Engineer: The target is large ribosomal subunit protein bL17 from Corynebacterium: MPKPKKGPRLGGSASHQKKILSNLAAQLIEHGAIKTTDTKAKLLRPYVEKLITKAKAGTVADRRNVLKDVPNKEIVARLFNELAPKFEGREGGYTRIVKLENRKGDNAPMSQISLILEPTVSTEASRAARAAASKQVEETTEEN

The starting minibinder is: SQDEEDFDEFERKMRPTVERYERLKAGASPGEAARLDRERKRIFNAAWDEFVARKRREAAEQQ

Predicted complex (target, then binder):
Amino acid sequence: MPKPKKGPRLGGSASHQKKILSNLAAQLIEHGAIKTTDTKAKLLRPYVEKLITKAKAGTVADRRNVLKDVPNKEIVARLFNELAPKFEGREGGYTRIVKLENRKGDNAPMSQISLILEPTVSTEASRAARAAASKQVEETTEEN
Amino acid sequence: SQDEEDFDEFERKMRPTVERYERLKAGASPGEAARLDRERKRIFNAAWDEFVARKRREAAEQQ
């Protein structure tokens, strides 16, 4: 049986696809996980993992090149300063894709793509750990 | 873009620091070179955060 040919291209130009991936990468870096179509998740994975590899190397040229792809100095700061150190013990495989139920309205195949930031297997666990760290300040008020 | 222009400004300010670390690494053992590179990354990253914060304040002041 022939395989579907509708994979990563949506009929737009290569530069339009790059803009879509740039925006998705910024959202993934900001939030740690995003839900999107299977096609977009599969295209986003190699795109964002290349950005992470550059952020781990952390050279001046790497930062410039990432800024060309994702022209947002705050996202680049988060990637290079906050996220990249968390990948130091990992070589490749910086993202996880988990299949979700199809979207109800149009039955689109959906996935969650997430950053693998800690020894936990879930991005929600990583965000919960950050929230718990913030919450430590409130621990002392419980006993009053 | 404005973000790329801001990076050019930042890179110019940081060039003496980057060059100093490159000179130190050239005379270093592999272990010391790795340590120097981690230190350079930490300093560069901290400076970038401060630069981004400053640019954010300047934009807010322009209203």

Analyst: All structures and outcomes here are computed predictions, with no experimental check.

Engineer: The first round makes Glu11Leu and Arg56Tyr in the binder. What happens?

Analyst: Predicted affinity falls sharply. In the starting design, Glu11 on the first helix lies against target Val60 and pairs with target Arg64, while Arg56 on the second pairs with target Glu74. Neutral side chains cannot make those salt bridges, which may be why the variant has no reliable pose.

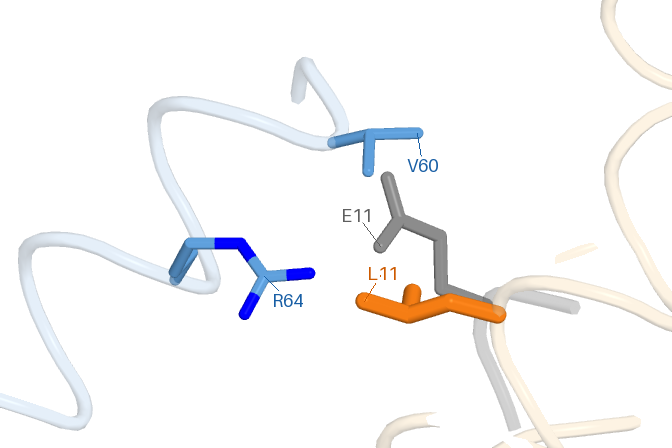
Glu11Leu is overlaid on the earlier pose near Val60 and Arg64, with the old side chain gray, the new orange and target residues blue. The close-ups each come from a single predicted structure, whose polar contacts are dashed; the description keeps to bonds found in a majority of the models.

Engineer: What about Glu11Asn with Lys55Asp?

Analyst: That is far inferior by the score, and its placement is uncertain. Asparagine is polar but lacks the charge that suits target Arg64. Binder Lys55 rests against target Lys73, and a short aspartate may not reach as far.

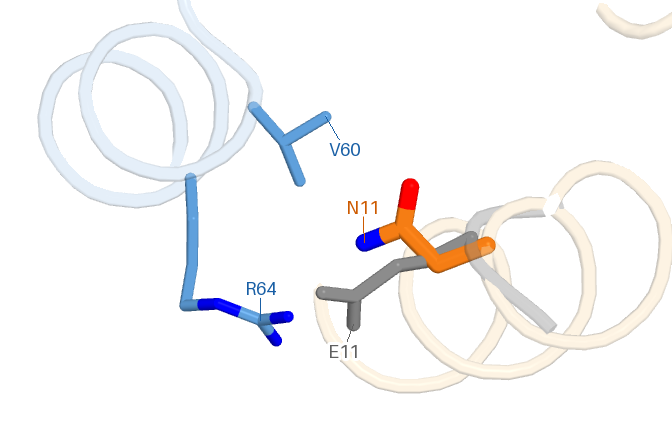
Glu11Asn is shown with target Val60 and Arg64.

Engineer: Next come Glu4Asp, Phe7Asp and Asn45Asp.

Analyst: Predicted affinity drops steeply, leaving no trustworthy pose. Binder Glu4 touches target Lys68, and Asn45 hydrogen-bonds to target Arg63 and Asn81. Phe7 nestles among target Val60, Arg63, Arg64 and Leu67. Burying a charge there is probably costly, although the three replacements cannot be separated.

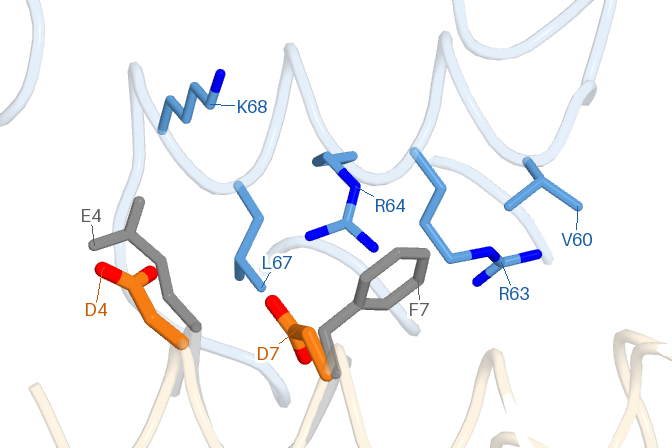
Phe7Asp and Glu4Asp are overlaid on the earlier pose by target Val60, Arg63, Arg64, Leu67 and Lys68.

Engineer: And Lys41Leu with Arg56Pro?

Analyst: By the score, it is much inferior. Binder Lys41 donates a hydrogen bond to the backbone of target Lys56, which leucine's side chain cannot do. Proline gives up the pairing with target Glu74 and may also distort the second helix. No dependable pose emerges.

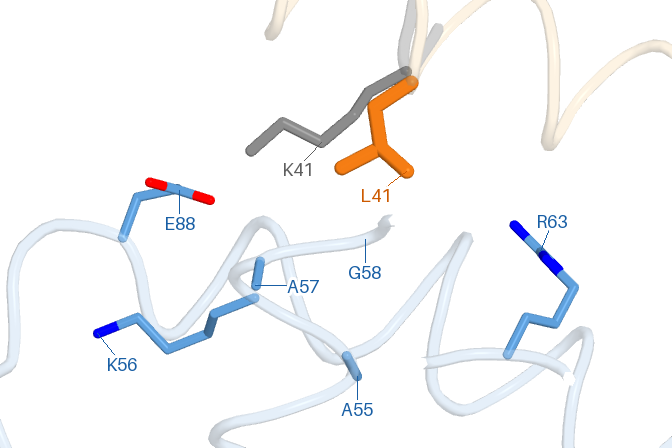
Lys41Leu is overlaid on the earlier pose near target Lys56, Ala57 and Gly58.

Engineer: How do Phe44Leu, Asn45Tyr and Trp48Leu fare?

Analyst: Predicted affinity falls a long way, and the docking becomes uncertain. These binder residues sit mid-way along the second helix. Phe44 covers target Val60 and Arg63, while Trp48 spans target Arg63, Lys73 and Ala77 and hydrogen-bonds to the Lys73 backbone. Leucine offers neither that breadth nor that bond, and tyrosine may crowd Asn45's polar site.

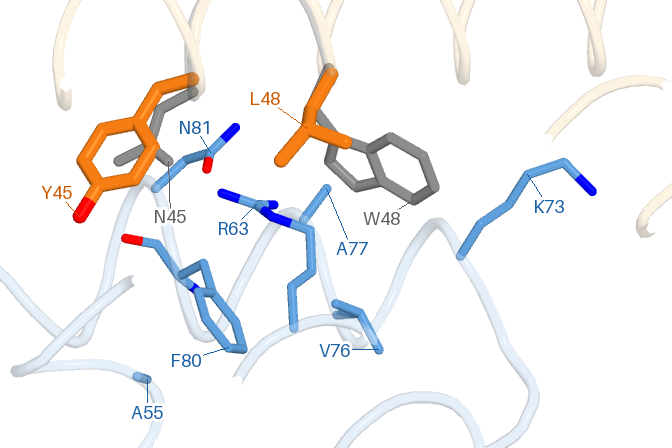
Asn45Tyr and Trp48Leu are overlaid on the earlier pose by target Arg63, Lys73, Ala77 and Asn81.

Engineer: What comes of Asp3Val and Gln62Arg?

Analyst: Predicted affinity rises sharply, and this becomes the working design. Near the start of the first helix, Asp3 touches target Leu67, Pro71, Asn72 and Lys73, making a salt bridge and a hydrogen bond with the last. Valine keeps only Leu67 and Pro71, nonpolar neighbors that plausibly suit it better. Binder position 62 has no lasting contact before or after.

Elsewhere, binder Trp48 gains target Val76 and Arg40 bonds to the target Ala57 backbone, while Phe44 loses target Arg63. The binder may be seated better, but neither replacement can take sole credit.

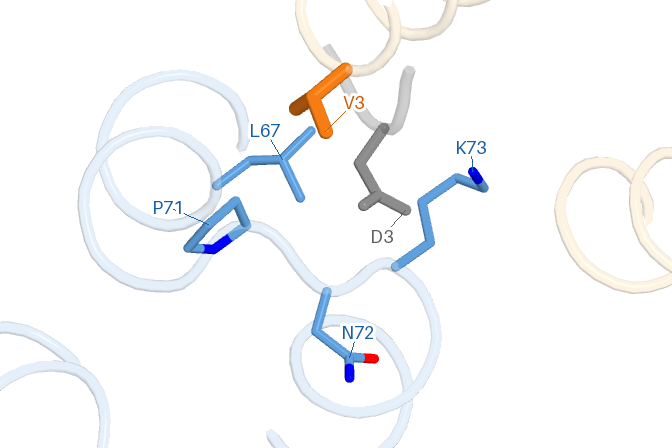
Asp3Val is shown with target Leu67, Pro71, Asn72 and Lys73.

Engineer: On that working design, what about Phe7Ile, Lys41Tyr and Trp48Gly?

Analyst: The result is far inferior by the score, with no convincing pose. Glycine strips away the binder ring lying across target Arg63, Leu67, Lys73, Val76 and Ala77. Isoleucine lacks Phe7's flat face, and tyrosine may fit poorly where Lys41 meets target Lys56, Ala57 and Gly58.

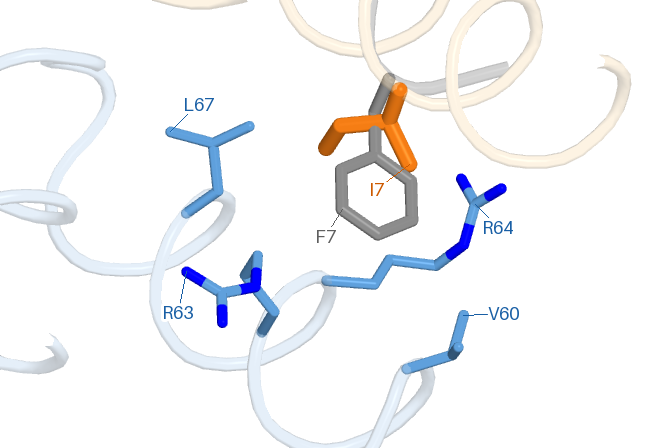
Phe7Ile is overlaid on the earlier pose by target Val60, Arg63, Arg64 and Leu67.

Engineer: Suppose we take Val3Asp with Asp8Ala?

Analyst: Predicted affinity falls heavily. Binder Asp3 regains its bonds to target Lys73 but leaves Leu67, and Ala8 gives up the salt bridge to target Arg64. Binder Trp48 also loses target Val76 and its hydrogen bond to the Lys73 backbone. Aspartate at position 3 may unsettle the tryptophan, though the lost salt bridge could matter as much.

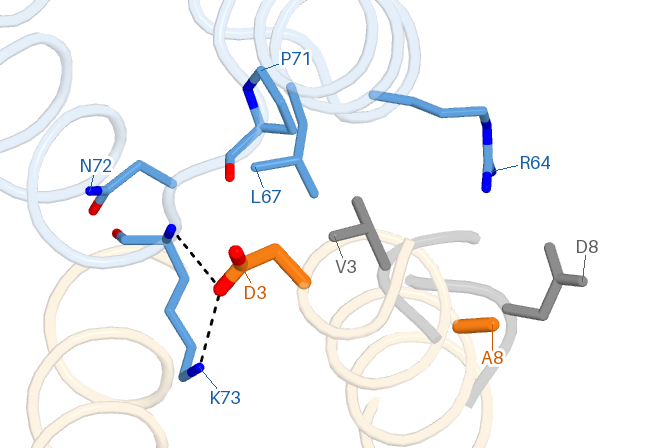
Val3Asp and Asp8Ala are shown with target Arg64, Leu67, Pro71, Asn72 and Lys73.

Engineer: Then Val3Trp, Phe7Gln and Phe44Arg?

Analyst: These score as greatly inferior, and the binder cannot be placed with confidence. Tryptophan may be too bulky for valine's spot by target Leu67 and Pro71. Glutamine and arginine put polar groups where the binder's phenylalanines cover target Val60, probably weakening the hydrophobic contact.

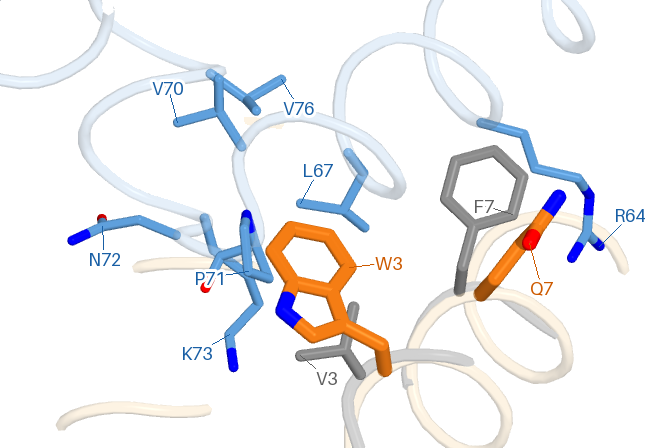
Phe7Gln and Val3Trp are overlaid on the earlier pose near target Arg64, Leu67 and Pro71.

Engineer: What does Phe7Trp do alongside Trp48Leu?

Analyst: It brings a large fall in predicted affinity and an unreliable pose. Binder Phe7 and Trp48 both touch target Arg63 and Leu67, but enlarging one evidently does not make up for shrinking the other. Their individual shapes may matter more than their combined bulk.

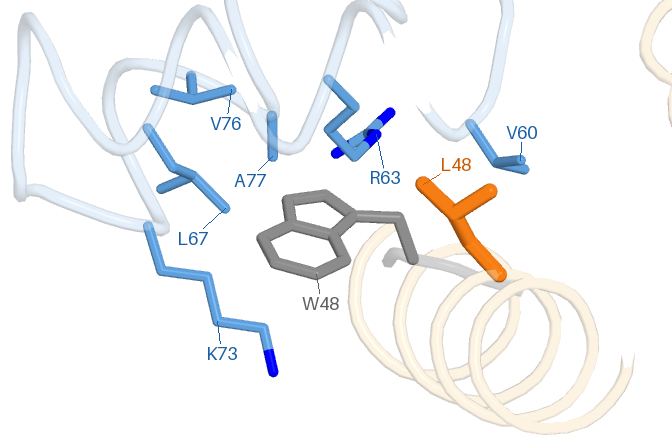
Trp48Leu is shown with target Arg63, Leu67, Lys73, Val76 and Ala77.

Engineer: And Trp48Ile with Asp49Val?

Analyst: The pair is far inferior by the score, and no clear pose forms. Isoleucine cannot supply the tryptophan's bond to the target Lys73 backbone, nor valine the aspartate's bond to target Asn81. Both branch close to the backbone, which may also destabilize the helix.

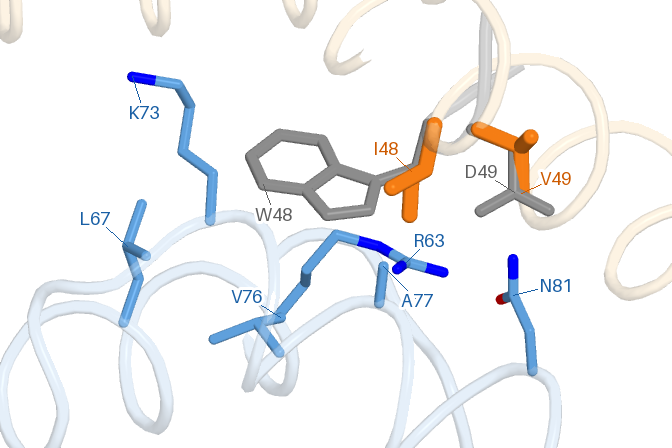
Trp48Ile and Asp49Val are overlaid on the earlier pose near target Lys73, Ala77 and Asn81.

Engineer: How about Asp8Glu and Lys41Val?

Analyst: Predicted affinity is much lower, with the placement in doubt. Glutamate keeps the charge that binder Asp8 presents to target Arg64, though at a longer reach. Valine cannot hydrogen-bond to the target Lys56 backbone as lysine does, making it the likelier cause, but not a proven one.

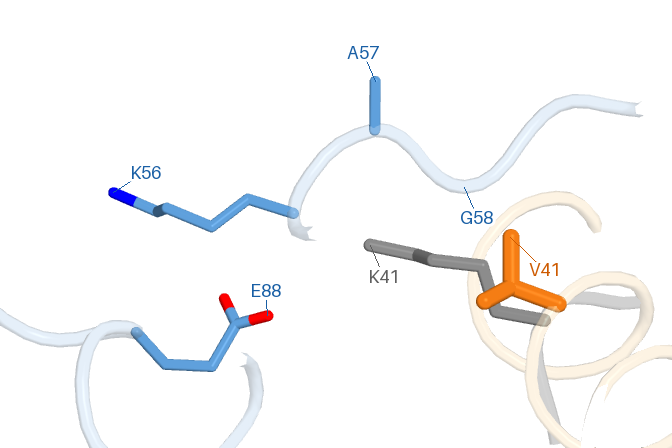
Lys41Val is overlaid on the earlier pose by target Lys56, Ala57, Gly58 and Glu88.

Engineer: What follows from Asp37Leu, Lys41Ile and Asn45Phe?

Analyst: A steep fall in predicted affinity, without a credible pose. Binder Asp37 only grazes target Ala57, but Lys41 bonds to target Lys56, and Asn45 to target Arg63 and Asn81. Hydrophobic replacements probably leave polar groups on the target without partners.

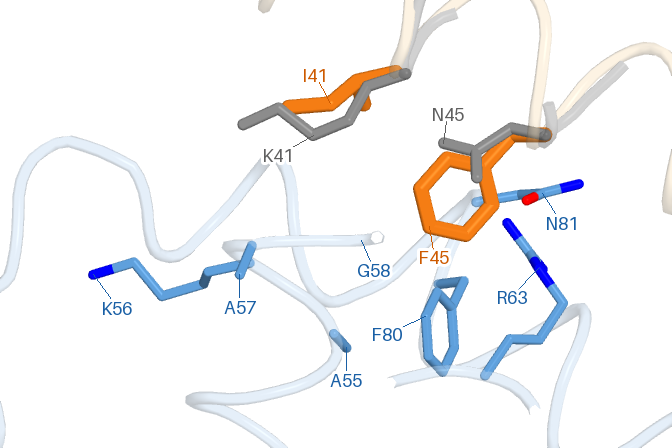
Asn45Phe and Lys41Ile are overlaid on the earlier pose near target Lys56, Arg63 and Asn81.

Engineer: Now Glu11Ser and Arg40Glu.

Analyst: The score marks this as far inferior, and the pose is unresolved. Serine is short and uncharged, a poor substitute beside target Val60 and Arg64. Binder Arg40 donates hydrogen bonds to the backbone of target Ala57 and Gly58, whose carbonyl oxygens would tend to repel glutamate.

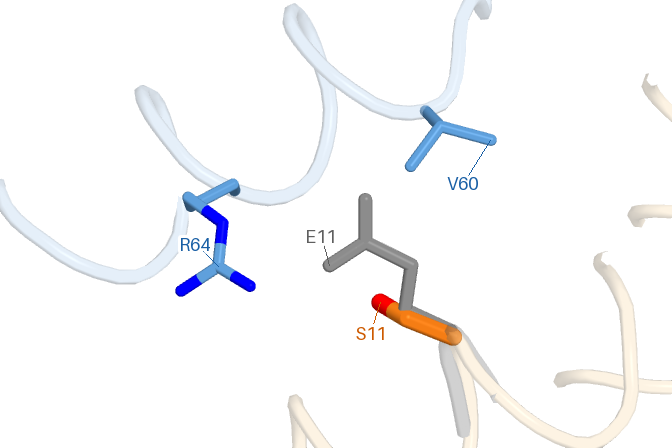
Glu11Ser is overlaid on the earlier pose by target Val60 and Arg64.

Engineer: What of Asp37Asn, Phe44Val and Asp49Ala?

Analyst: Predicted affinity rises, so all three enter the working design. Binder Val44 still meets target Val60, and Met14 now joins it there, perhaps using room freed by the ring. Asn37 loses a faint contact with target Ala57, Ala49 merely brushes target Asn81 instead of bonding to it, and Val3 leaves target Pro71. These contacts do not clearly explain the gain or single out a replacement.

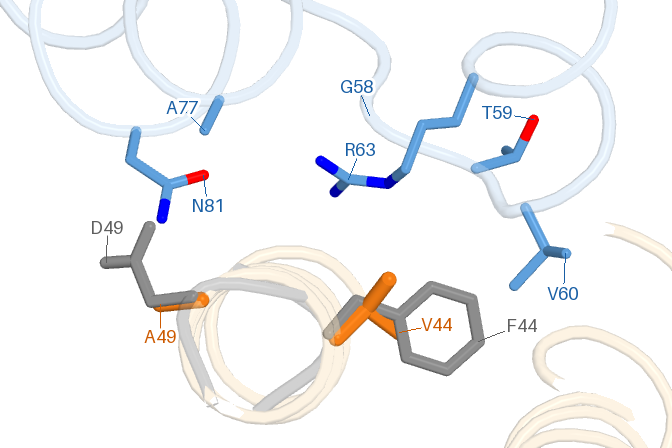
Phe44Val and Asp49Ala are shown with target Val60, Arg63, Ala77 and Asn81.

Engineer: And Asp6Tyr, Asn45Gln and Trp48Val on that background?

Analyst: Predicted affinity falls far below the working design's, and no secure pose remains. Tyrosine removes binder Asp6's salt bridge to target Lys73, and valine is much smaller than Trp48. Glutamine keeps Asn45's amide, but its extra length may misalign the bonds to target Arg63 and the Phe80 backbone.

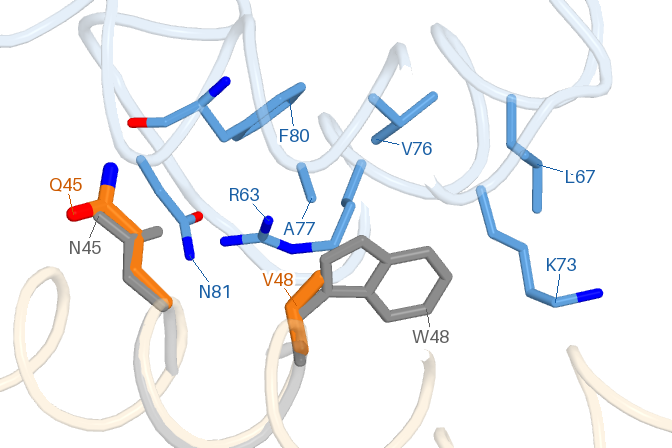
Trp48Val and Asn45Gln are overlaid on the earlier pose near target Arg63, Lys73, Phe80 and Asn81.

Engineer: Which design is best overall?

Analyst: The one carrying Asp3Val, Asp37Asn, Phe44Val, Asp49Ala and Gln62Arg, which has a confidently modelled interface and is far superior to the start by the score: SQVEEDFDEFERKMRPTVERYERLKAGASPGEAARLNRERKRIVNAAWAEFVARKRREAAERQ

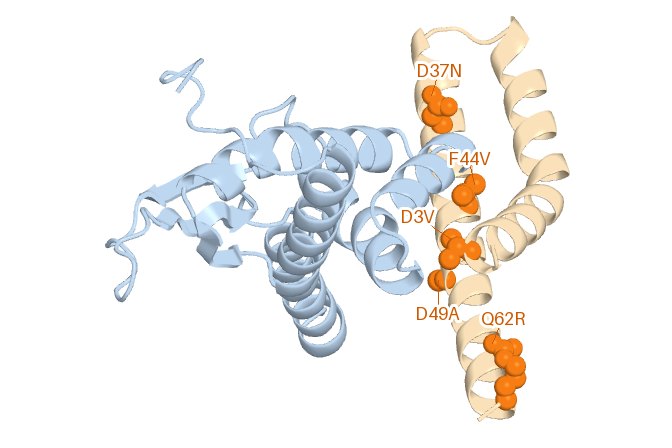
The final complex shows the target in pale blue, the binder in pale orange and the changed side chains as orange spheres.

Engineer: So what does this target want from a binder?

Analyst: The predictions favor an aromatic core, with binder Phe7 among target Val60, Arg63, Arg64 and Leu67, and Trp48 across target Arg63, Lys73, Val76 and Ala77. Modest nonpolar side chains complete it: binder Val3 against target Leu67, and Met14, Val18 and Val44 around target Val60.

Around that core, they favor complementary charges, with binder Asp6 facing target Lys73, Asp8 and Glu11 facing target Arg64, and Arg56 facing target Glu74. Binder Arg40 and Lys41 provide long hydrogen-bond donors for the target backbone from Lys56 to Gly58, with Lys41 also pairing with target Glu88. Binder Asn45 offers a compact amide by target Arg63, Phe80 and Asn81, while positions 37 and 49 can do without their acids.

The predictions argue against shrinking Trp48, replacing Phe7 or Asn45, neutralizing Glu11 or making Lys41 hydrophobic. Replacements always come in groups here, so each of these preferences is an inference.